Interviewer: The target is the PX domain of human sorting nexin-8: ARDTVQVELIPEKKGLFLKHVEYEVSSQRFKSSVYRRYNDFVVFQEMLLHKFPYRMVPALPPKRMLGADREFIEARRRALKRFVNLVARHPLFSEDVVLKLFLSFSGSD

The starting minibinder is: NEDDDDDGDDTLEGQIQSLKREIRAFKAFLRILKRALRETKARGGSPADRKLARELRQLIREAKDIIRQKKARLREVKAEYAASQ

Structure prediction before any mutation:
């Protein structure tokens, strides 16, 4: 069965100074919810590219922020959701431990 | 720009900063992998745990390799920047 992965923008909390936008990434398959930032997706994609150099790993949205910040962030959220679902539905990548870690392991403890 | 979500620009200085941020991100991921391996080994030796431990060791090796490659690239870009000054 294939996974359904949600990627939701975490609203900025009043009184907190955040260095980066965070996303809540939820996997139905792993029954998990973790917080991720854009660079976590970069690490994840690069691990796949390194491990599977002869496979078509899906592309990420651009690293460089352009234009209006809120509109750019929403476009990025949609693209990150598309990226992770393409990986989660791939017959080879879906079975890799790096995906399981990305969807289920919390880096903050 | 120090924002991990913004790569800056394509200048040599921008490339240097991007590589530094990437190395930092991979080192953080490496710490996560090492913790996961410790926890897996602490659970004993079920076949599933032994398989996961092997997979985690492989990921640790791959992450270290990526870090080495990025550090080598960082040295190249720094040298190019110095030569352009």
């Amino acid at each position: 069965a294939r996974d359904t992965v949600q990627v939701e923008l975490i609203p900025e909390k009043k009184g907190l100074f955040l260095k980066h936008v965070e996303y809540e990434v939820s996997s139905q398959r792993f029954k998990s919810s973790v917080y991720r930032r854009y660079n976590d997706f970069v690490v994840f994609q690069e691990m796949l590219l390194h491990k599977f150099p002869y496979r078509m790993v899906p592309a990420l949205p651009p690293k460089r922020m352009l234009g209006a910040d809120r509109e750019f962030i929403e476009a990025r959220r949609r693209a990150l959701k598309r990226f992770v679902n393409l990986v989660a539905r791939h017959p080879l990548f879906s079975e890799d431990v790096v995906l399981k870690l990305f969807l289920s392991f919390s880096g903050s403890d | 720009n120090e924002d991990d979500d913004d790569d800056g620009d394509d200048t040599l200085e921008g490339q240097i900063q991007s590589l530094k941020r990437e190395i930092r991100a991979f080192k953080a991921f490496l710490r996560i992998l090492k913790r996961a391996l410790r926890e897996t080994k602490a659970r004993g030796g079920s076949p599933a745990d032994r398989k996961l431990a092997r997979e985690l060791r492989q990921l640790i090796r791959e992450a270290k390799d990526i870090i080495r490659q990025k550090k080598a690239r960082l040295r190249e870009v720094k040298a190019e920047y110095a030569a352009s000054q």

Designer: Every structure and change in binding here is computed, not measured.

Interviewer: Is D5I/L56Y/I66F predicted to bind worse than the start?

Designer: No, about the same, so the start remains the incumbent. On binder helix 2, Y56 rests against target V97 and L101, where leucine only grazed L101, and F66 keeps isoleucine's partners. Binder F26 and L59 lose target M47, perhaps offsetting that gain.

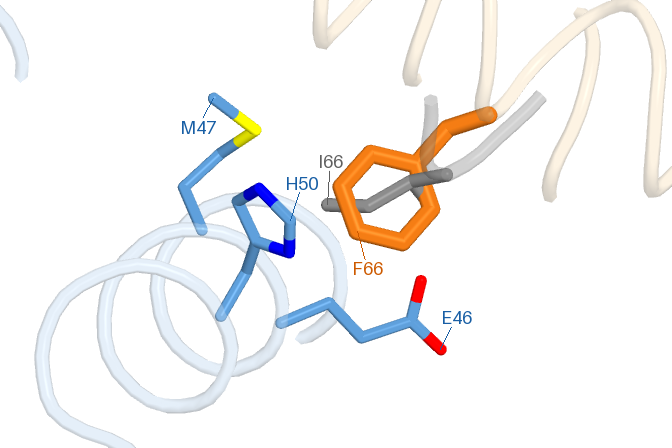
I66F beside target E46, M47 and H50, with the old side chain gray, the new orange and target residues blue. Each close-up shows one of several predicted models, with close polar atoms joined by dashes; a bond that most other predictions lack is treated as absent in the text.

Interviewer: Is A63V/I66L/K70H a predicted improvement?

Designer: No, roughly equal. Binder V63 stays on target M47, L66 loosens against target M47 and H50, and H70 gives up the salt bridge to target E46, at no evident net cost.

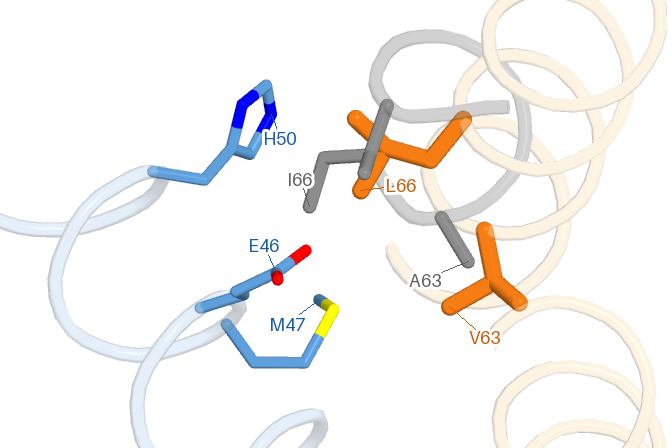
I66L and A63V near target E46, M47 and H50.

Interviewer: Computed verdict on D5W/F26I/E39Y?

Designer: Detrimental. On binder helix 1, F26 covers target V43, E46 and M47, while I26 reaches only V43. New contacts from W5, and from Y39 to target F105 and D109, do not rescue the mutant. No single mutation can be blamed.

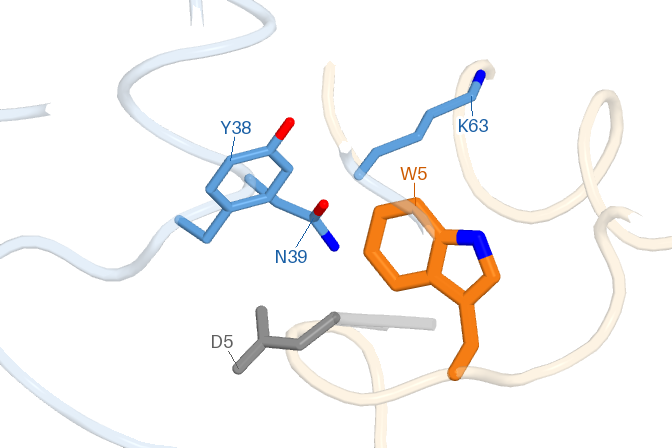
D5W near target Y38, N39 and K63, with the old binder overlaid on the new pose.

Interviewer: Classify D9Y/I32T/R35H by expected effect on affinity.

Designer: Neutral. The binder's loop gains a contact between Y9 and target R64. On helix 1, T32 loses target G107 and H35 loses target D109, but both still meet target F105, which may suffice.

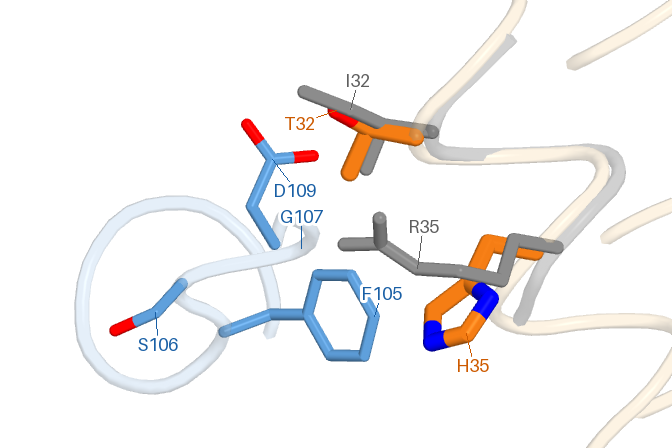
R35H and I32T beside target F105, G107 and D109.

Interviewer: Is modelled binding stronger or weaker with D3T/G8W?

Designer: Neither. In the binder's N-terminal loop, two glancing contacts give way to T3 hydrogen-bonding to target R76 and W8 leaning on target K63. The pose shifts, however, and binder I32 leaves target F105.

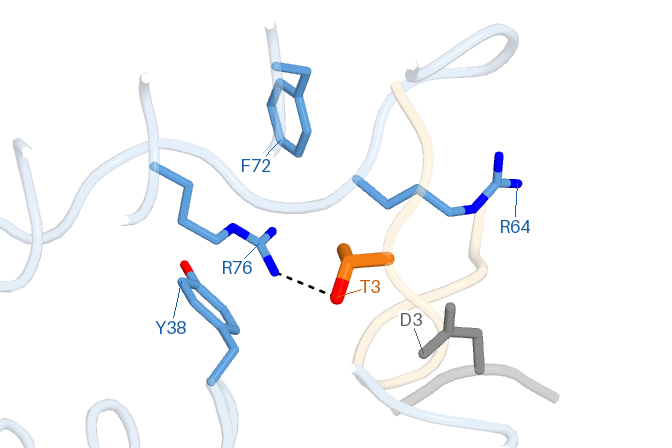
D3T near target R64 and R76, with the old binder overlaid on the new pose.

Interviewer: Is L33I predicted to bind worse than the incumbent?

Designer: No, slightly better, and it becomes the incumbent. Leucine on helix 1 only brushes target L101, whereas isoleucine settles against it, and binder F29 gains target V98. Branching nearer the backbone may fit this hydrophobic patch more snugly.

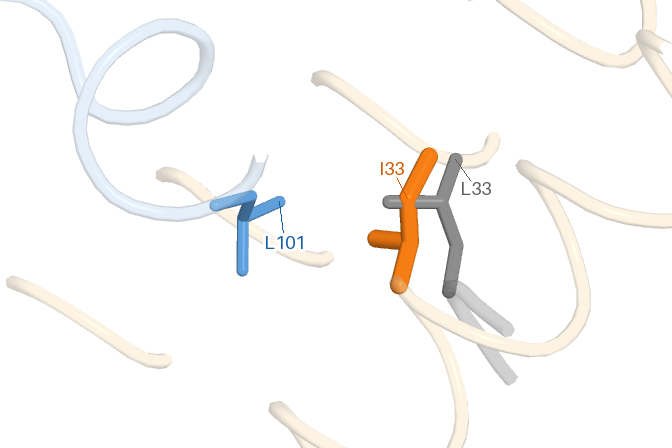
L33I beside target L101.

Interviewer: Is D4N/D7V expected to improve on that?

Designer: No, it is roughly level. Binder N4 hydrogen-bonds to the backbone of target L18, while V7 only skims target K63, aspartate's former partner. These two loop charges appear dispensable.

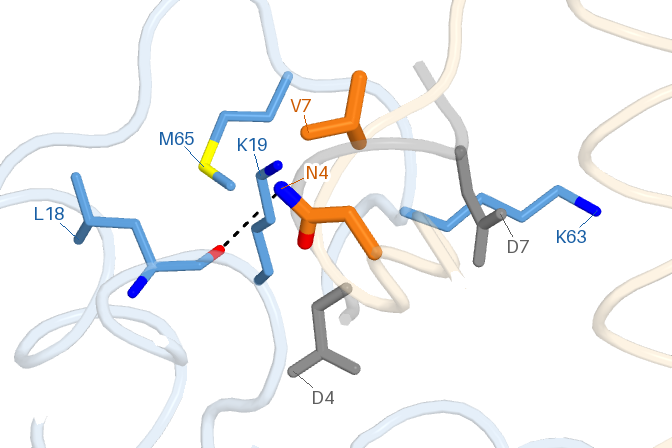
D4N and D7V near target L18, K19 and K63, with the old binder superimposed.

Interviewer: Predicted verdict on D7V alone?

Designer: Neutral. Valine lets go of target K63, while binder D4 and D5 find target K19. The loop seems able to trade one partner for another.

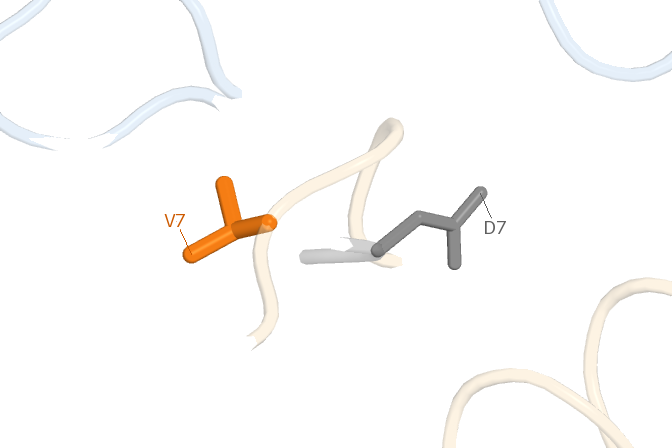
D7V with the old binder superimposed and no target residue close enough to draw.

Interviewer: How does D4E/I32W/I33Y classify for modelled affinity?

Designer: Strongly affinity-reducing. Binder E4 forms a salt bridge with target R76, W32 exchanges target G107 for R36, and Y33 stays on target L101. Binder F29 loses target M47 and V98, so two bulky neighbors may be displacing it, though the mutations' effects are not separated.

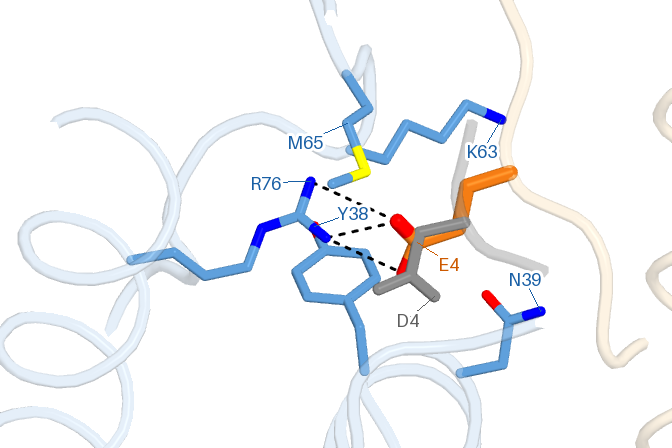
D4E near target Y38, N39 and R76.

Interviewer: Stronger or weaker predicted binding for D7H/R35S?

Designer: About equal. Binder position 7 moves from target K63 to R64. Like arginine, S35 touches target F105 and bonds to the target backbone, now at G107 instead of S106, so a long, charged side chain seems unnecessary.

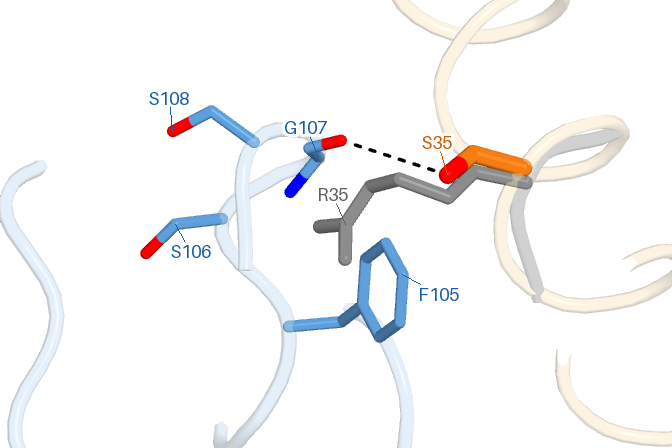
R35S beside target F105, S106 and G107.

Interviewer: Does D10E/R21N/F26A bind worse in the predictions?

Designer: No, better, and all three mutations carry forward. Binder A26 keeps target V43 while giving up E46 and M47, and neighboring A25 gains target N39. Binder E10 and N21 make only faint new contacts. Removing the ring may let helix 1 seat more comfortably, but the credit belongs to the set.

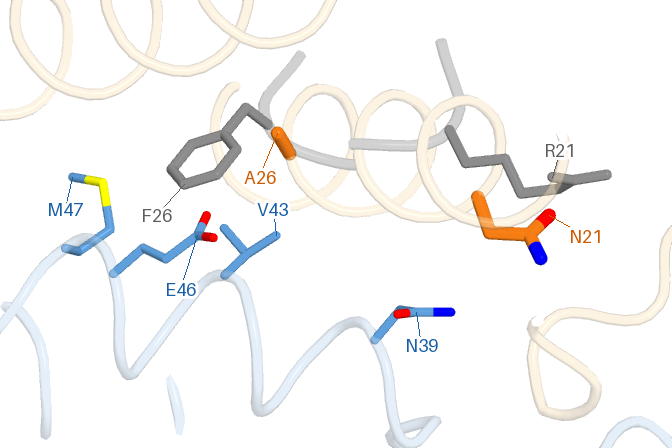
F26A and R21N near target N39, V43, E46 and M47.

Interviewer: Would G8W/I33Y be a predicted improvement?

Designer: No, much the same. Binder W8 loses glycine's backbone hydrogen bond to target R64, while Y33 reaches target M47 as well as L101. Tyrosine is tolerated here, suggesting that its earlier setback depended on the accompanying mutations or the background.

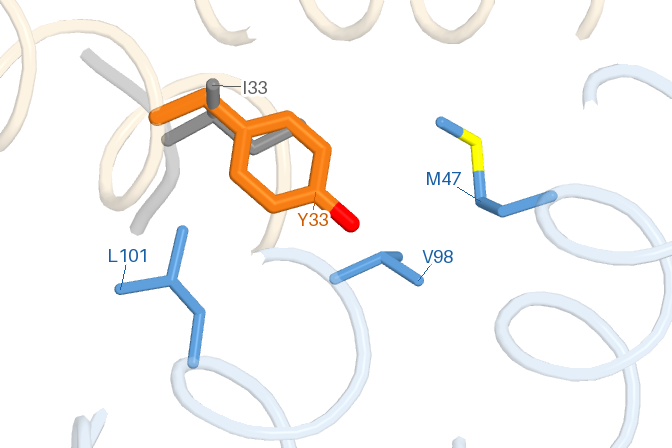
I33Y beside target M47, V98 and L101.

Interviewer: What is the computed verdict on D7V/D9N?

Designer: Neutral. Binder V7 eases off target K63, and position 9 swaps a backbone hydrogen bond to target R64 for contact with target M65. Again the loop rearranges without benefit.

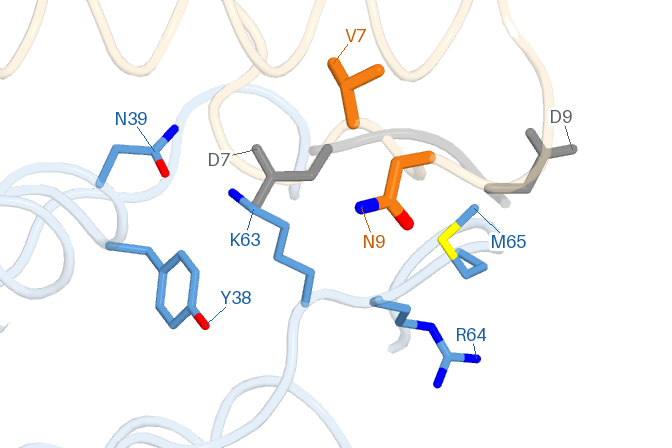
D7V and D9N near target K63, R64 and M65.

Interviewer: Classify the expected effect of L59A/E62N.

Designer: Slightly affinity-enhancing, giving a new incumbent. On helix 2, A59 largely withdraws from target M47 and V98, while N62 keeps target H50 and adds M47. Binder A36 gains target L101, and binder L56 gains target V97. Shorter side chains may let the surrounding surfaces close in, though neither mutation is assessed alone.

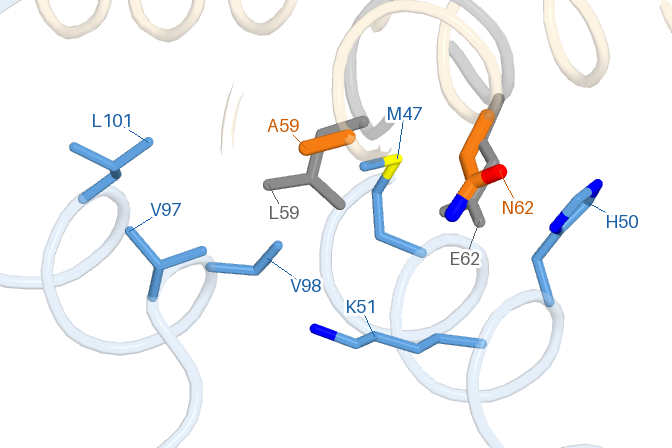
E62N and L59A near target M47, H50, V97 and V98.

Interviewer: Is D5W/I32S modelled as stronger or weaker?

Designer: Neither. Binder W5 spreads over target V21, M65, A68 and I73, where aspartate made little contact. Binder S32 only grazes the target surface that isoleucine covered, including L101 and F105. Gain and loss may cancel.

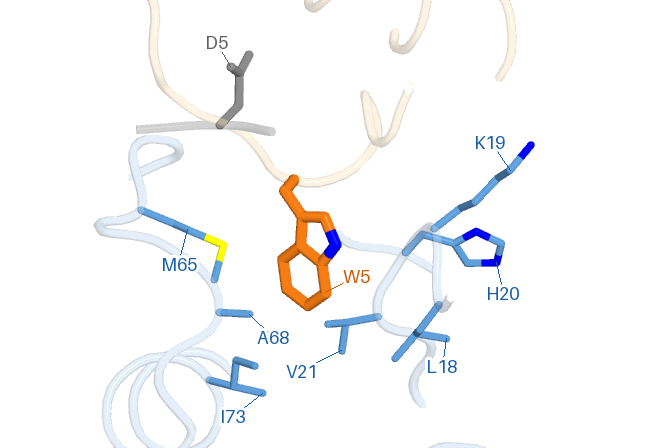
D5W near target V21, M65, A68 and I73, with the old binder superimposed.

Interviewer: Is A26G/P47A/N62D expected to bind worse?

Designer: No, it is equivalent. Binder G26 scarcely reaches target V43, binder position 47 remains off the interface, and D62 retains asparagine's contacts with target M47 and H50.

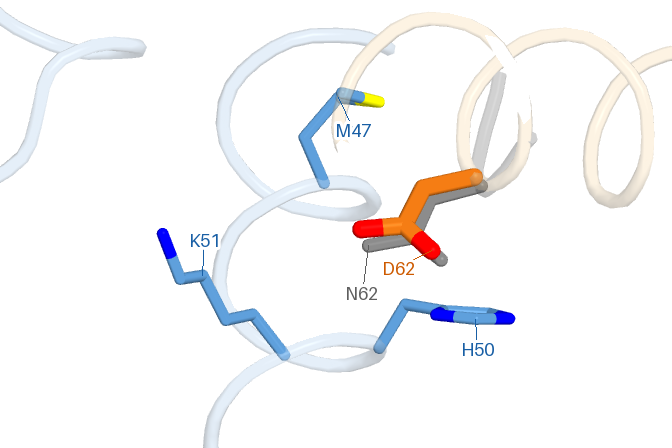
N62D beside target M47, H50 and K51.

Interviewer: Does D7V/N62D improve predicted binding?

Designer: No, roughly equal. Binder V7 makes only passing contact, and D62 adds a hydrogen bond to target H50. That extra bond brings no evident advantage.

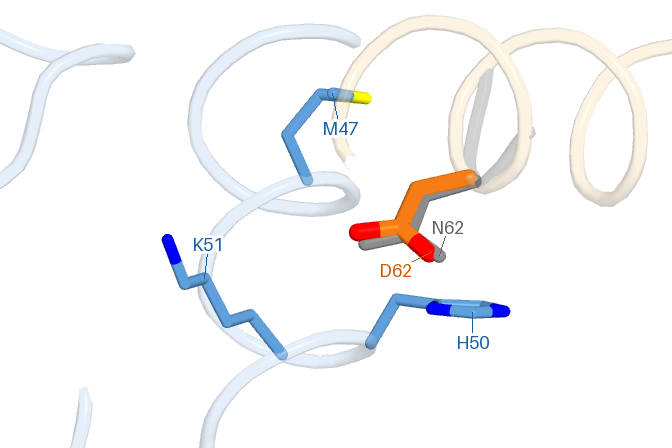
N62D with target M47, H50 and K51.

Interviewer: Modelled verdict on Q17R?

Designer: Neutral. Neither glutamine nor arginine at this helix 1 position holds a lasting contact with the target, which probably explains why the added charge matters little.

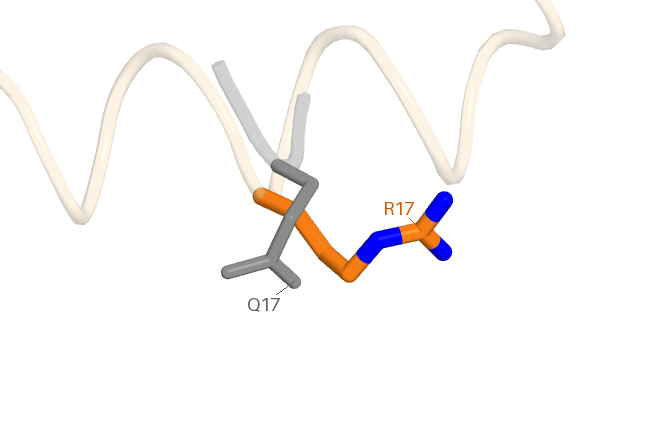
Q17R, with no target residue close enough to draw.

Interviewer: Is A25H predicted to enhance affinity, reduce it or be neutral?

Designer: Neutral. Histidine keeps alanine's contact with target N39, adds target R37 and hydrogen-bonds to target D40. Elsewhere, binder R35, L52 and N62 lose target F105, V97 and M47 respectively, possibly balancing the gain.

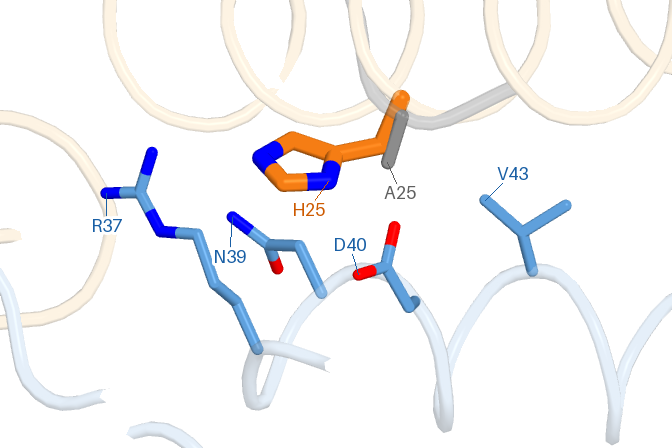
A25H beside target R37, N39 and D40.

Interviewer: Which design ranks best overall?

Designer: The one carrying D10E/R21N/F26A/L33I/L59A/E62N. It is predicted to bind far better than the start, and its interface is modelled with confidence.

Its sequence is: NEDDDDDGDETLEGQIQSLKNEIRAAKAFLRIIKRALRETKARGGSPADRKLARELRQAIRNAKDIIRQKKARLREVKAEYAASQ

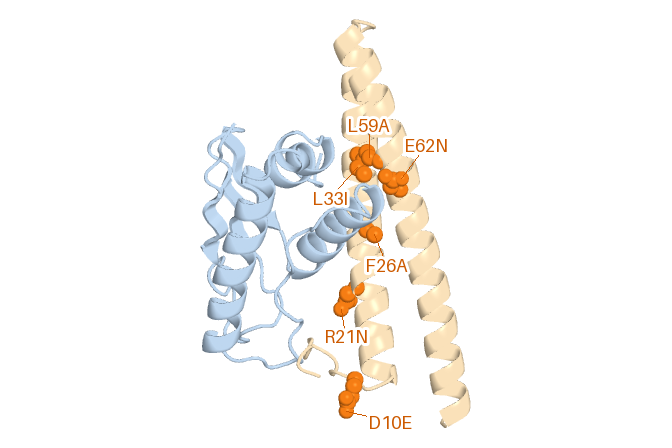
The final complex, with the target pale blue, the binder pale orange and side chains that differ from the start as orange spheres.

Interviewer: What does this target want from a binder?

Designer: The predictions favor two helices fitted closely to a largely hydrophobic surface. On helix 1, aromatic F29 sits among target V43, M47, V98, L101 and F102, though it is never mutated. Aliphatic I32, I33 and A36 together cover target L101 and F105, with isoleucine slightly preferred to leucine at 33. On helix 2, L52 and L56 meet target V97, and A63 and I66 meet target M47.

Around that core, they favor alanine at binder 26 and 59 and a short polar residue at 62 facing target H50, although those preferences come from combined mutations. Binder E22 and K70 form salt bridges with target K63 and E46 respectively, and the latter appears expendable.

They argue against the combinations D4E/I32W/I33Y and D5W/F26I/E39Y, the first suggesting caution with large aromatics at both 32 and 33. Extra contacts from the binder's acidic loop bring no clear reward, so a new contact is best judged alongside what the rest of the interface loses.